# Designing a nanobody against a Bacillus thioredoxin family protein

The starting design is a 120-residue nanobody (VHH) with no well-defined position on its target, a thioredoxin family protein from the Bacillus cereus group. All structures and binding outcomes here come from computation, not experiment.

Target: MIQIIDFYRDGCEPCNKLSVELDKVKEAYGDKVVIDKINAETHPDIAAAHGIMGVPVIKMYVGEEVVYQGKGYHPYELLEAKIEENL

Starting nanobody: QVQLQESGGGLVQPGGSLRLSCAASGSIISSYIVGWYRQDPGKGRELVALIQTGGVTIYAGSVKGRFTISRDNAKNTVYLEMSSLKPEDTAVYYCNAQNLFNVSGSEEFWGQGTQVTVSS

Predicted starting complex, target first:
């Protein structure tokens, strides 16, 4: 099971586009993926604890290990490739 | 909709241990991001530990290696195991739950807090 954490803010177009791609990931992978979406602007303490300095950022975990962290927009196919590497 | 009740605080000597509990009612706690925050008088609340819905945990640097957050879904409860306690850990500890569903109206819930005092 892969956990994805998506850091965003309101009014962020690339964040909105990434969120749409992550919705596709959830539909495709079901219970194999858990996605938490965190507003880094309204929860700056959570963002800081994760080491997040800007948005959008995704972090992918297997257990407690970060297996991927990426900044900016990600198309579904890139997300799929990262997920498949770690299933 | 979720109600949070903290317990397990108290007075402890340096080097001691405590287990805080955050019992949830009204909703399933695993549907929330749950965190422990602490606050000294006259200061803001600082994040201590967080558990994501999928179970990933994160810790403030000052407590890493000494504190452990965990979740027991059967008891609908989140715990903070605190060890090697220091006077600097003295604070009111609050449980916080945040809704992860992308619905309008972000939902954030706080418990009433439990006092932890580390003193000789």
């Amino acid at each position: 099971m892969i956990q994805i954490i998506d850091f965003y803010r309101d009014g962020c177009e690339p964040c909105n586009k990434l969120s749409v791609e992550l919705d596709k990931v959830k539909e495709a992978y079901g219970d194999k993926v858990v996605i938490d979406k965190i507003n880094a602007e309204t929860h700056p303490d959570i963002a800081a604890a994760h080491g997040i300095m800007g948005v959008p950022v995704i972090k992918m975990y297997v257990g407690e290990e970060v297996v991927y962290q990426g900044k900016g927009y990600h198309p579904y196919e890139l997300l799929e490739a990262k997920i498949e590497e770690n299933l | 909709q979720v109600q949070l009740q903290e317990s397990g605080g108290g007075l402890v000597q340096p080097g001691g241990s405590l287990r805080l509990s955050c019992a949830a009612s009204g909703s399933i706690i695993s549907s929330y991001i749950v965190g422990w925050y602490r606050q000294d008088p006259g200061k803001g609340r600082e994040l201590v530990a967080l558990i994501q819905t999928g179970g990933v945990t994160i810790y403030a640097g000052s407590v890493k290696g000494r504190f452990t957050i965990s979740r027991d879904n059967a008891k609908n409860t989140v715990y903070l195991e605190m060890s090697s306690l220091k006077p600097e850990d003295t604070a009111v500890y609050y449980c916080n739950a945040q809704n992860l569903f992308n619905v309008s109206g972000s939902e954030e819930f706080w418990g009433q807090g439990t006092q932890v005092t580390v003193s000789s």

Residues are numbered sequentially along each chain, without an antibody numbering scheme. Every swap is made in the nanobody, on the best design so far, called the template.

## Trial 1: L50->F/T57->I

What happens when CDR2 receives an aromatic ring and trades a hydroxyl for hydrocarbon?

The pair is computed to be unfavorable. Neither design settles on the target, so there are no reliable contacts to explain why.

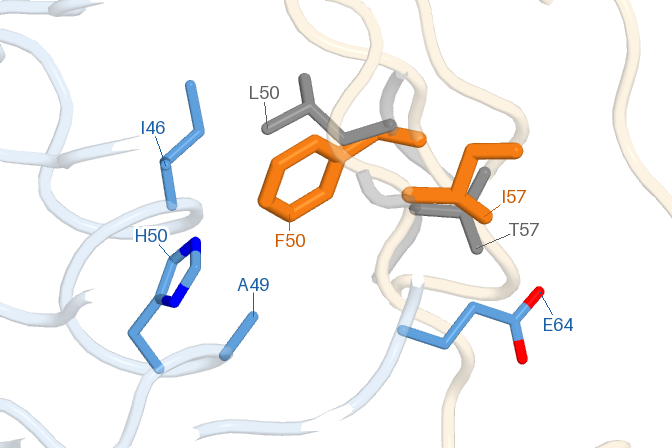
L50->F/T57->I near target I46, A49, H50 and E64, with old side chains gray, new ones orange and target residues blue. Only one of the repeated predictions is pictured each time, with dashes for its possible hydrogen bonds; the description keeps to bonds found in a majority of the models.

## Trial 2: I33->K/L100->I

How does a positive charge in CDR1 fare alongside a leucine isomer in CDR3?

Predicted binding is weaker. The binding position stays uncertain, leaving the effects of the charge and the altered branching unresolved.

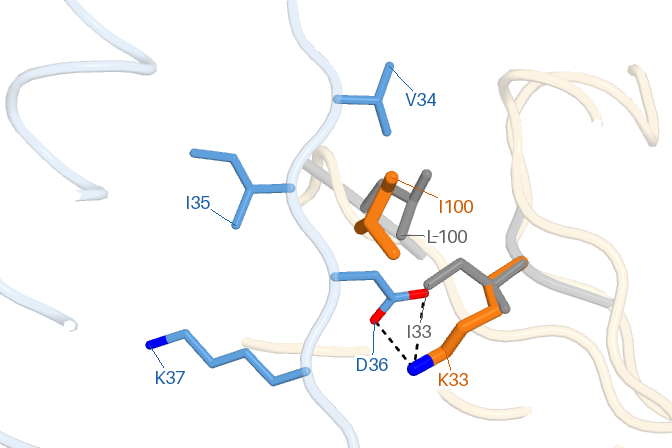
I33->K/L100->I beside target V34 through K37, with the old binder overlaid on the new pose.

## Trial 3: I33->W/G54->Y

What do large aromatic side chains do in CDR1 and CDR2?

They are predicted to be deleterious together. Despite the extra surface available for packing, no dependable interface emerges. The starting design remains the template.

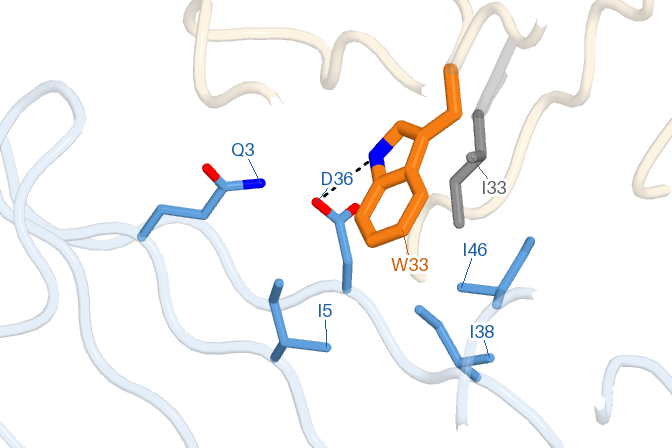
I33->W with target Q3, I5, D36, I38 and I46.

## Trial 4: Q52->M/S104->R

What follows from a methionine in CDR2 and an arginine in CDR3?

The design ranks better in the prediction and becomes the template. A defined pose appears, with nanobody M52 against target I5, D36 and I38, and nanobody R104 against target Y8.

Flexible, nonpolar methionine plausibly suits the two strand isoleucines better than glutamine's amide, while arginine has much more reach than serine. Either swap, or both, could be responsible.

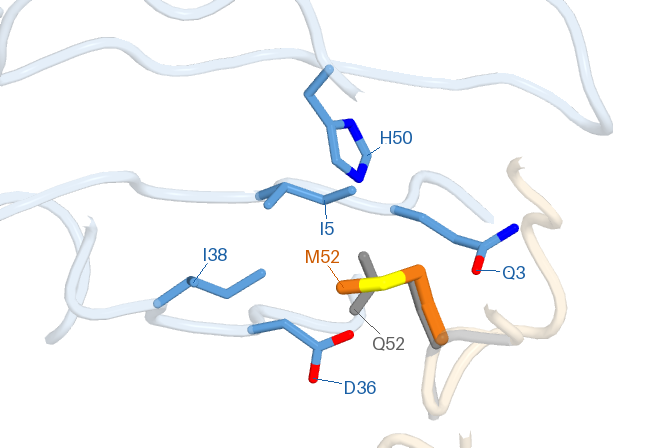
Q52->M among target Q3, I5, D36, I38 and H50.

## Trial 5: G54->D/L100->F

How does the template respond to an acid in CDR2 and a ring in CDR3?

Predicted binding is much weaker, and the defined pose is lost. In the template, the G54 backbone hydrogen-bonds to target Q3, and L100 rests on target I38. Both replacements add bulk that may not fit against these strands.

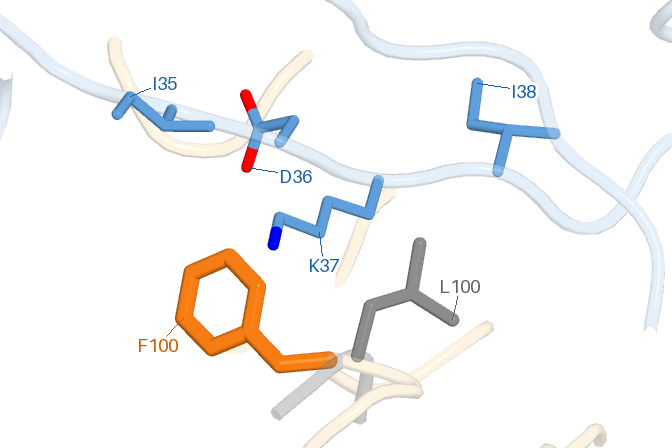
L100->F beside target I35, D36, K37 and I38.

## Trial 6: V56->E/V103->R

What is the effect of replacing valines in CDR2 and CDR3 with charged residues?

This is computed to be highly unfavorable, and the pose again becomes uncertain. Nanobody V56 lies against target Q3 and Y61, whereas V103 has no consistent partner. Glutamate may be a poor match for the tyrosine ring and nearby target E64, though the arginine could also contribute.

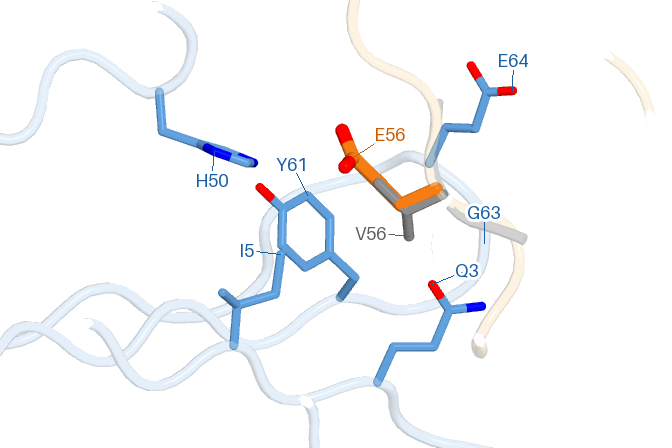
V56->E with target Q3, I5, H50, Y61, G63 and E64.

## Trial 7: F101->I/E108->D

What comes of making two CDR3 side chains smaller?

The pair is predicted to be beneficial and joins the template. Neither old residue has a lasting target contact. Afterward, I101 still has none, and D108 only grazes target H43.

Elsewhere, nanobody I33 gains packing with target I46, and nanobody L100 with target D36. The benefit may be indirect, arising from how the loops sit.

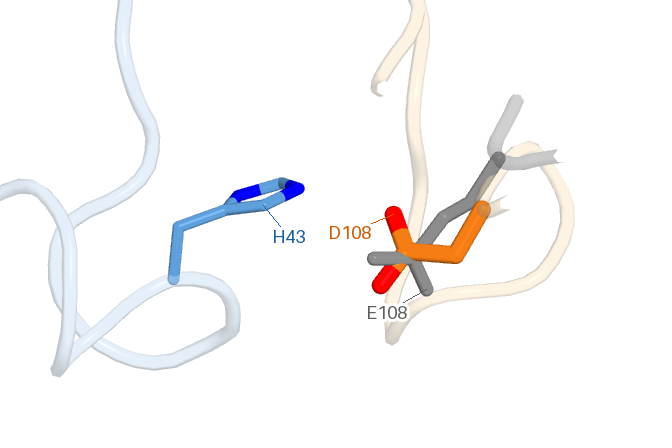
E108->D near target H43.

## Trial 8: V56->L/L100->E

How does a longer nonpolar residue in CDR2 combine with an acid in CDR3?

The combination is predicted to weaken binding, and the pose shifts. Like valine, L56 meets target Y61. It also reaches target E64 and bonds to Q3 through its backbone. However, E100 gives up leucine's contact with target D36, possibly because the two acids repel.

In the framework, Y37 loses its hydrogen bond and packing with target D45, while L47 gains contact with D45 and I46.

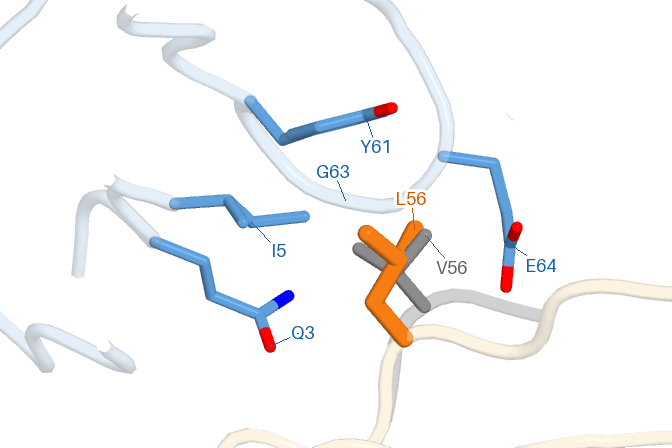
V56->L with target Q3, I5, Y61, G63 and E64.

## Trial 9: G54->R/G105->A

What happens when glycines in CDR2 and CDR3 acquire side chains?

The design ranks far worse in the prediction and has no reliable pose. In the template, G54 bonds to target Q3 through its backbone, and G105 just brushes target T42. Glycine permits close approach and unusual backbone angles, which either site may need.

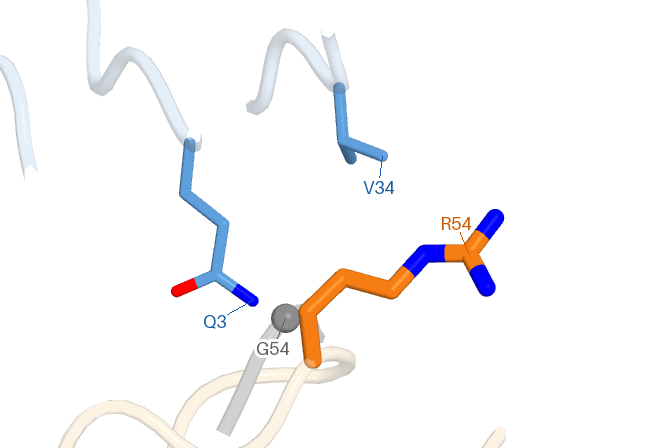
G54->R near target Q3 and V34.

## Trial 10: Q98->Y/N102->L

How do tyrosine and leucine compare with two amides in CDR3?

The pair is predicted to be neutral, so the template stays. Nanobody Q98 hydrogen-bonds to target H43 and lies against H43 and I46. Y98 instead lies against I38 and H43 and bonds to the N39 backbone, while nanobody D108 picks up a bond to H43.

L102 makes glancing contact with target D23 and K37, where asparagine had no steady partner. Gains and losses may cancel.

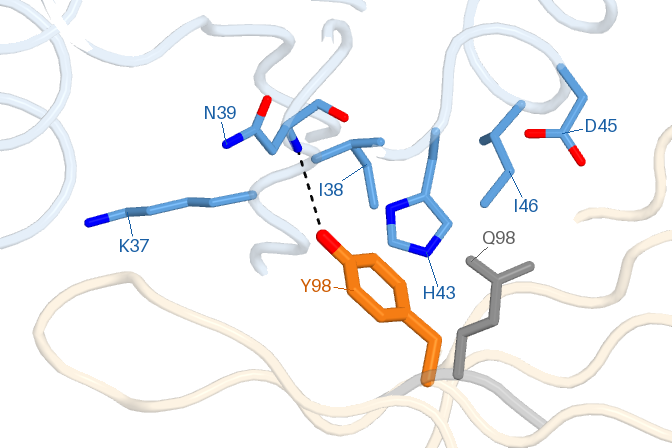
Q98->Y with target K37, I38, N39, H43, D45 and I46.

## Trial 11: Q98->Y/L100->A

What if the same tyrosine is paired with alanine at CDR3 position 100?

Predicted binding is much stronger, and both swaps enter the template. Y98 gives up glutamine's bond to target H43, but covers I38, H43 and I46 and bonds to the N39 backbone. Its ring offers a broad packing surface with a polar tip.

A100 exchanges leucine's packing on target D36 for a backbone-to-backbone hydrogen bond with K37, and nanobody N102 forms another with target I35. The smaller side chain probably lets CDR3 lie along this strand's edge. Neither swap is tested alone, so the gain belongs to the pair.

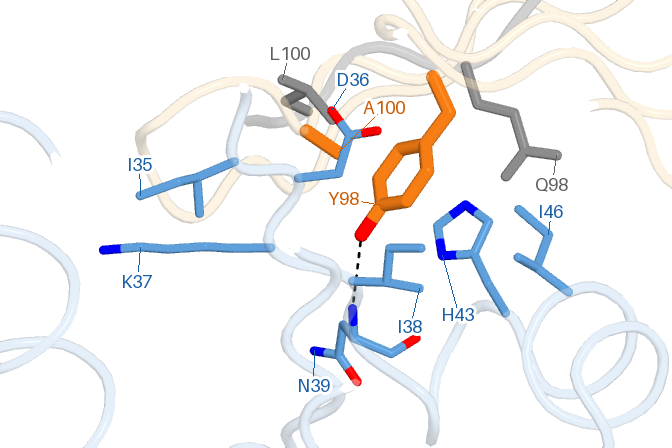
Q98->Y/L100->A beside target I35 through N39, H43 and I46.

## Trial 12: L50->F/G54->S

What do an aromatic ring and a small polar side chain do in CDR2?

They are computed to be strongly unfavorable. F50 extends leucine's contact with target I46 to helix neighbors A49 and H50. S54 touches target Q3 but lacks glycine's backbone bond to it.

Nanobody T53 also loses its backbone bond to target D36, and M52 leaves target H50. Broader packing at one position apparently cannot offset the disturbance around it.

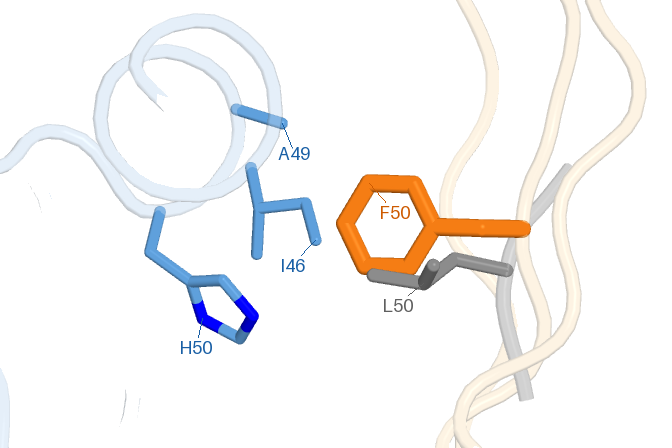
L50->F facing target I46, A49 and H50.

## Trial 13: L50->T/G54->P

How do threonine and proline fare at those same positions?

Predicted binding drops sharply. The shorter T50 scarcely reaches target I46, which leucine packs against. P54 contacts target M1 and Q3 but loses glycine's bond to Q3, consistent with proline having no backbone NH.

Nanobody T53 trades its hydrogen bonds with target D36 for a backbone bond to Q3, and framework Y37 loses packing with target D45.

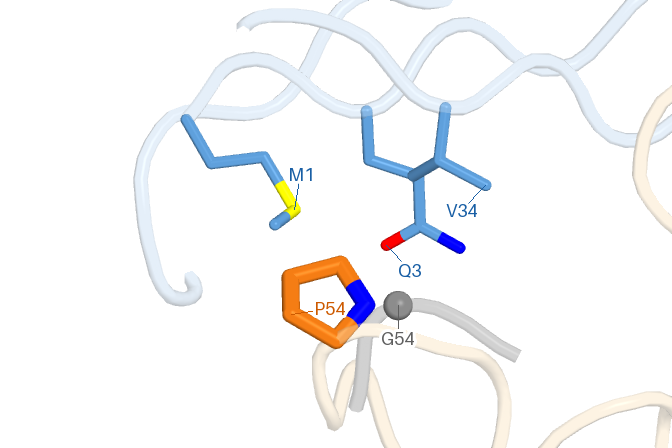
G54->P with target M1, Q3 and V34.

## Trial 14: G54->P/T57->S

What if that proline comes with a threonine-to-serine swap in CDR2?

This pair is predicted to be deleterious. P54 again replaces the bond to target Q3 with packing on M1 and Q3, and nanobody T53 again shifts its backbone bond from D36 to Q3. The repetition suggests that proline reshapes the loop.

S57 retains a hydroxyl, yet loses threonine's backbone and side-chain bonds to target E64.

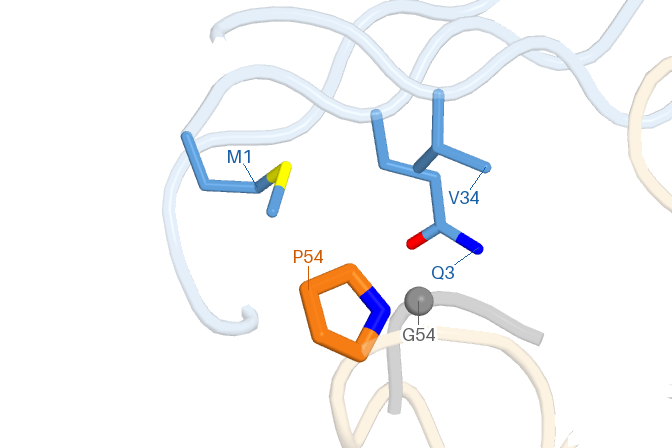
G54->P beside target M1, Q3 and V34.

## Trial 15: G55->Q/R104->L

What results from glutamine at another CDR2 glycine and leucine in place of the CDR3 arginine?

The swaps are predicted to weaken binding greatly. Q55 loses glycine's backbone bond to target Q3 and only skims Q3 and E64.

In the template, R104 lies against target Y8 and K37 and hydrogen-bonds to N16 and the C15 backbone. Leucine, shorter and without a polar tip, keeps none of this. Nanobody N102 also loses its backbone bonds to target I35 and K37, suggesting that arginine helps anchor the loop.

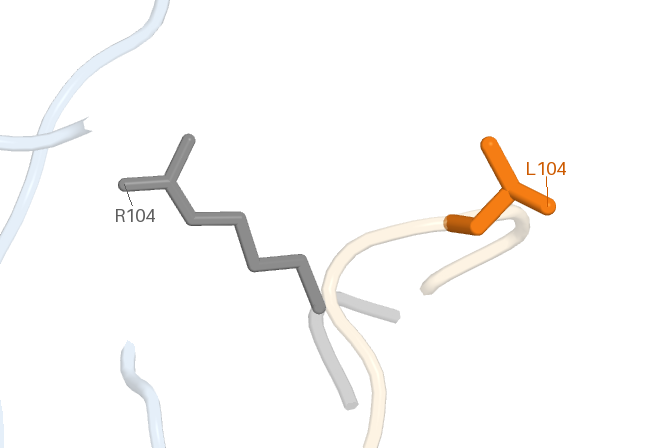
R104->L with the old binder overlaid on the new pose and no target residue close enough to draw.

## Trial 16: V56->I/Y98->K

How does isoleucine in CDR2 work with lysine in CDR3?

The design ranks far worse in the prediction. I56 keeps valine's packing on target Q3 and Y61 but loses the backbone bond to Q3, and neighboring T57 loses its bonds to target E64.

K98 retains only target H43, giving up I38, I46 and the N39 backbone bond. A slender, charged chain seems a poor substitute for a ring on this largely nonpolar patch.

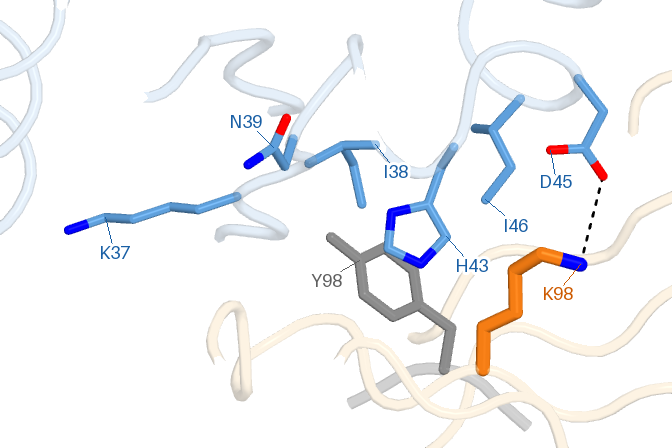
Y98->K with target K37, I38, N39, H43, D45 and I46.

## Trial 17: A100->L/N102->D

What happens when leucine returns to CDR3 along with a nearby aspartate?

Predicted binding is far weaker. L100 packs against target D36 and I38 but lacks alanine's backbone bond to K37. D102 loses asparagine's packing on target K26 and its backbone bonds to I35 and K37.

Nanobody R104 also lets go of target C15, N16 and K37. Added bulk, added charge or both may lift CDR3 off the strand.

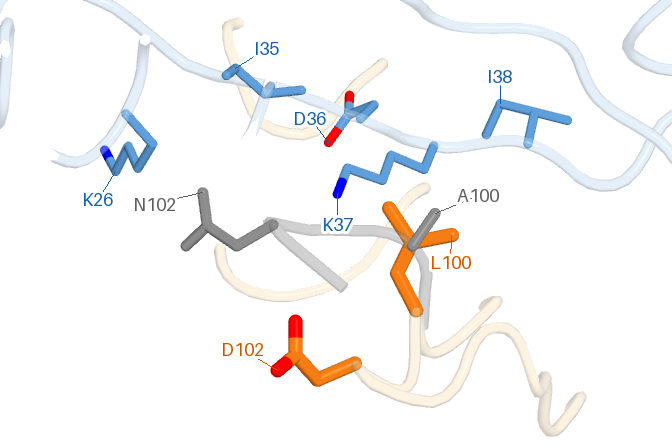
A100->L/N102->D near target K26 and I35 through I38.

## Trial 18: N102->Y/R104->Y

What do tyrosines do at CDR3 positions 102 and 104?

The pair is computed to be unfavorable. Neither ring holds a target contact, so the links from N102 to target K26, I35 and K37 vanish, as do those from R104 to target Y8, C15, N16 and K37. Nanobody A100 gains packing on target D36, evidently too little to compensate.

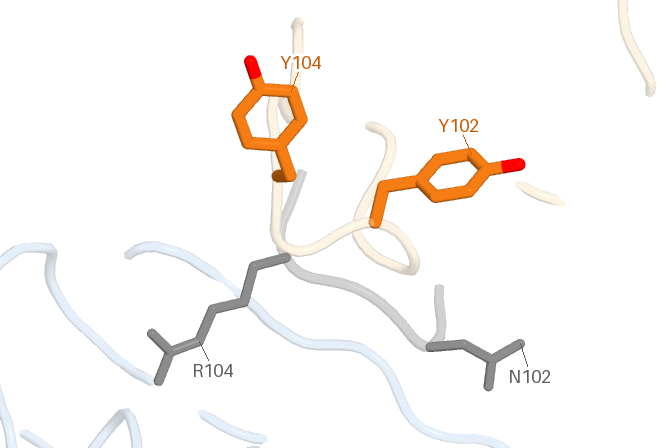
N102->Y/R104->Y with the old binder overlaid on the new pose and no target residue within drawing range.

## What this target wants from a binder

The best design comes from trial 11 and carries Q52->M/Q98->Y/L100->A/F101->I/S104->R/E108->D. Its predicted binding is far stronger than the starting design's, with a confidently modelled interface.

Final nanobody: QVQLQESGGGLVQPGGSLRLSCAASGSIISSYIVGWYRQDPGKGRELVALIMTGGVTIYAGSVKGRFTISRDNAKNTVYLEMSSLKPEDTAVYYCNAYNAINVRGSEDFWGQGTQVTVSS

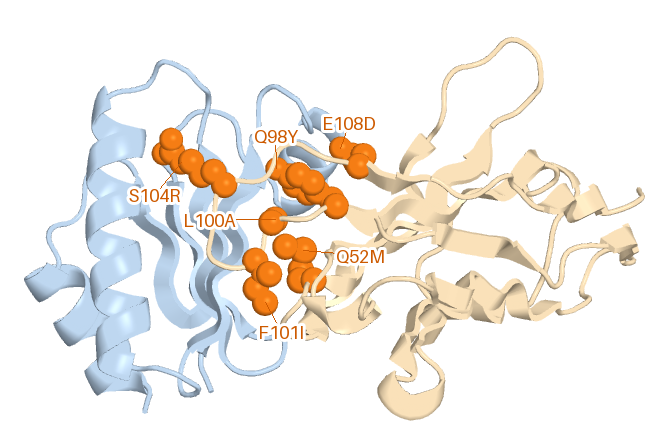
The final complex, with the target pale blue, the nanobody pale orange and side chains that differ from the start as orange spheres.

Because the swaps come in pairs, preferences at single positions are inferences. In CDR3, the predictions favor backbone pairing with the target strand at I35 and K37, supported by a small A100 and a compact, neutral N102. They favor an aromatic Y98 over target I38, H43 and I46, and a long, hydrogen-bonding R104 reaching Y8, C15 and N16. Nanobody D108 adds a bond to target H43.

In CDR2, they favor a flexible, nonpolar M52 against target I5, D36 and H50, leucine at 50 against I46, and valine at 56 against Y61. Glycines 54 and 55 present their backbones to target Q3, while threonines 53 and 57 bond to D36 and E64. Outside these loops, nanobody I33 rests on target D36 and I38, and framework Y37 and L47 meet target D45.

The predictions disfavor replacing those glycines, putting bulk or an acid at 100, and removing the ring at 98 or the arginine at 104. Above all, they disfavor extra side-chain packing that comes at the cost of backbone hydrogen bonds to the target's strands.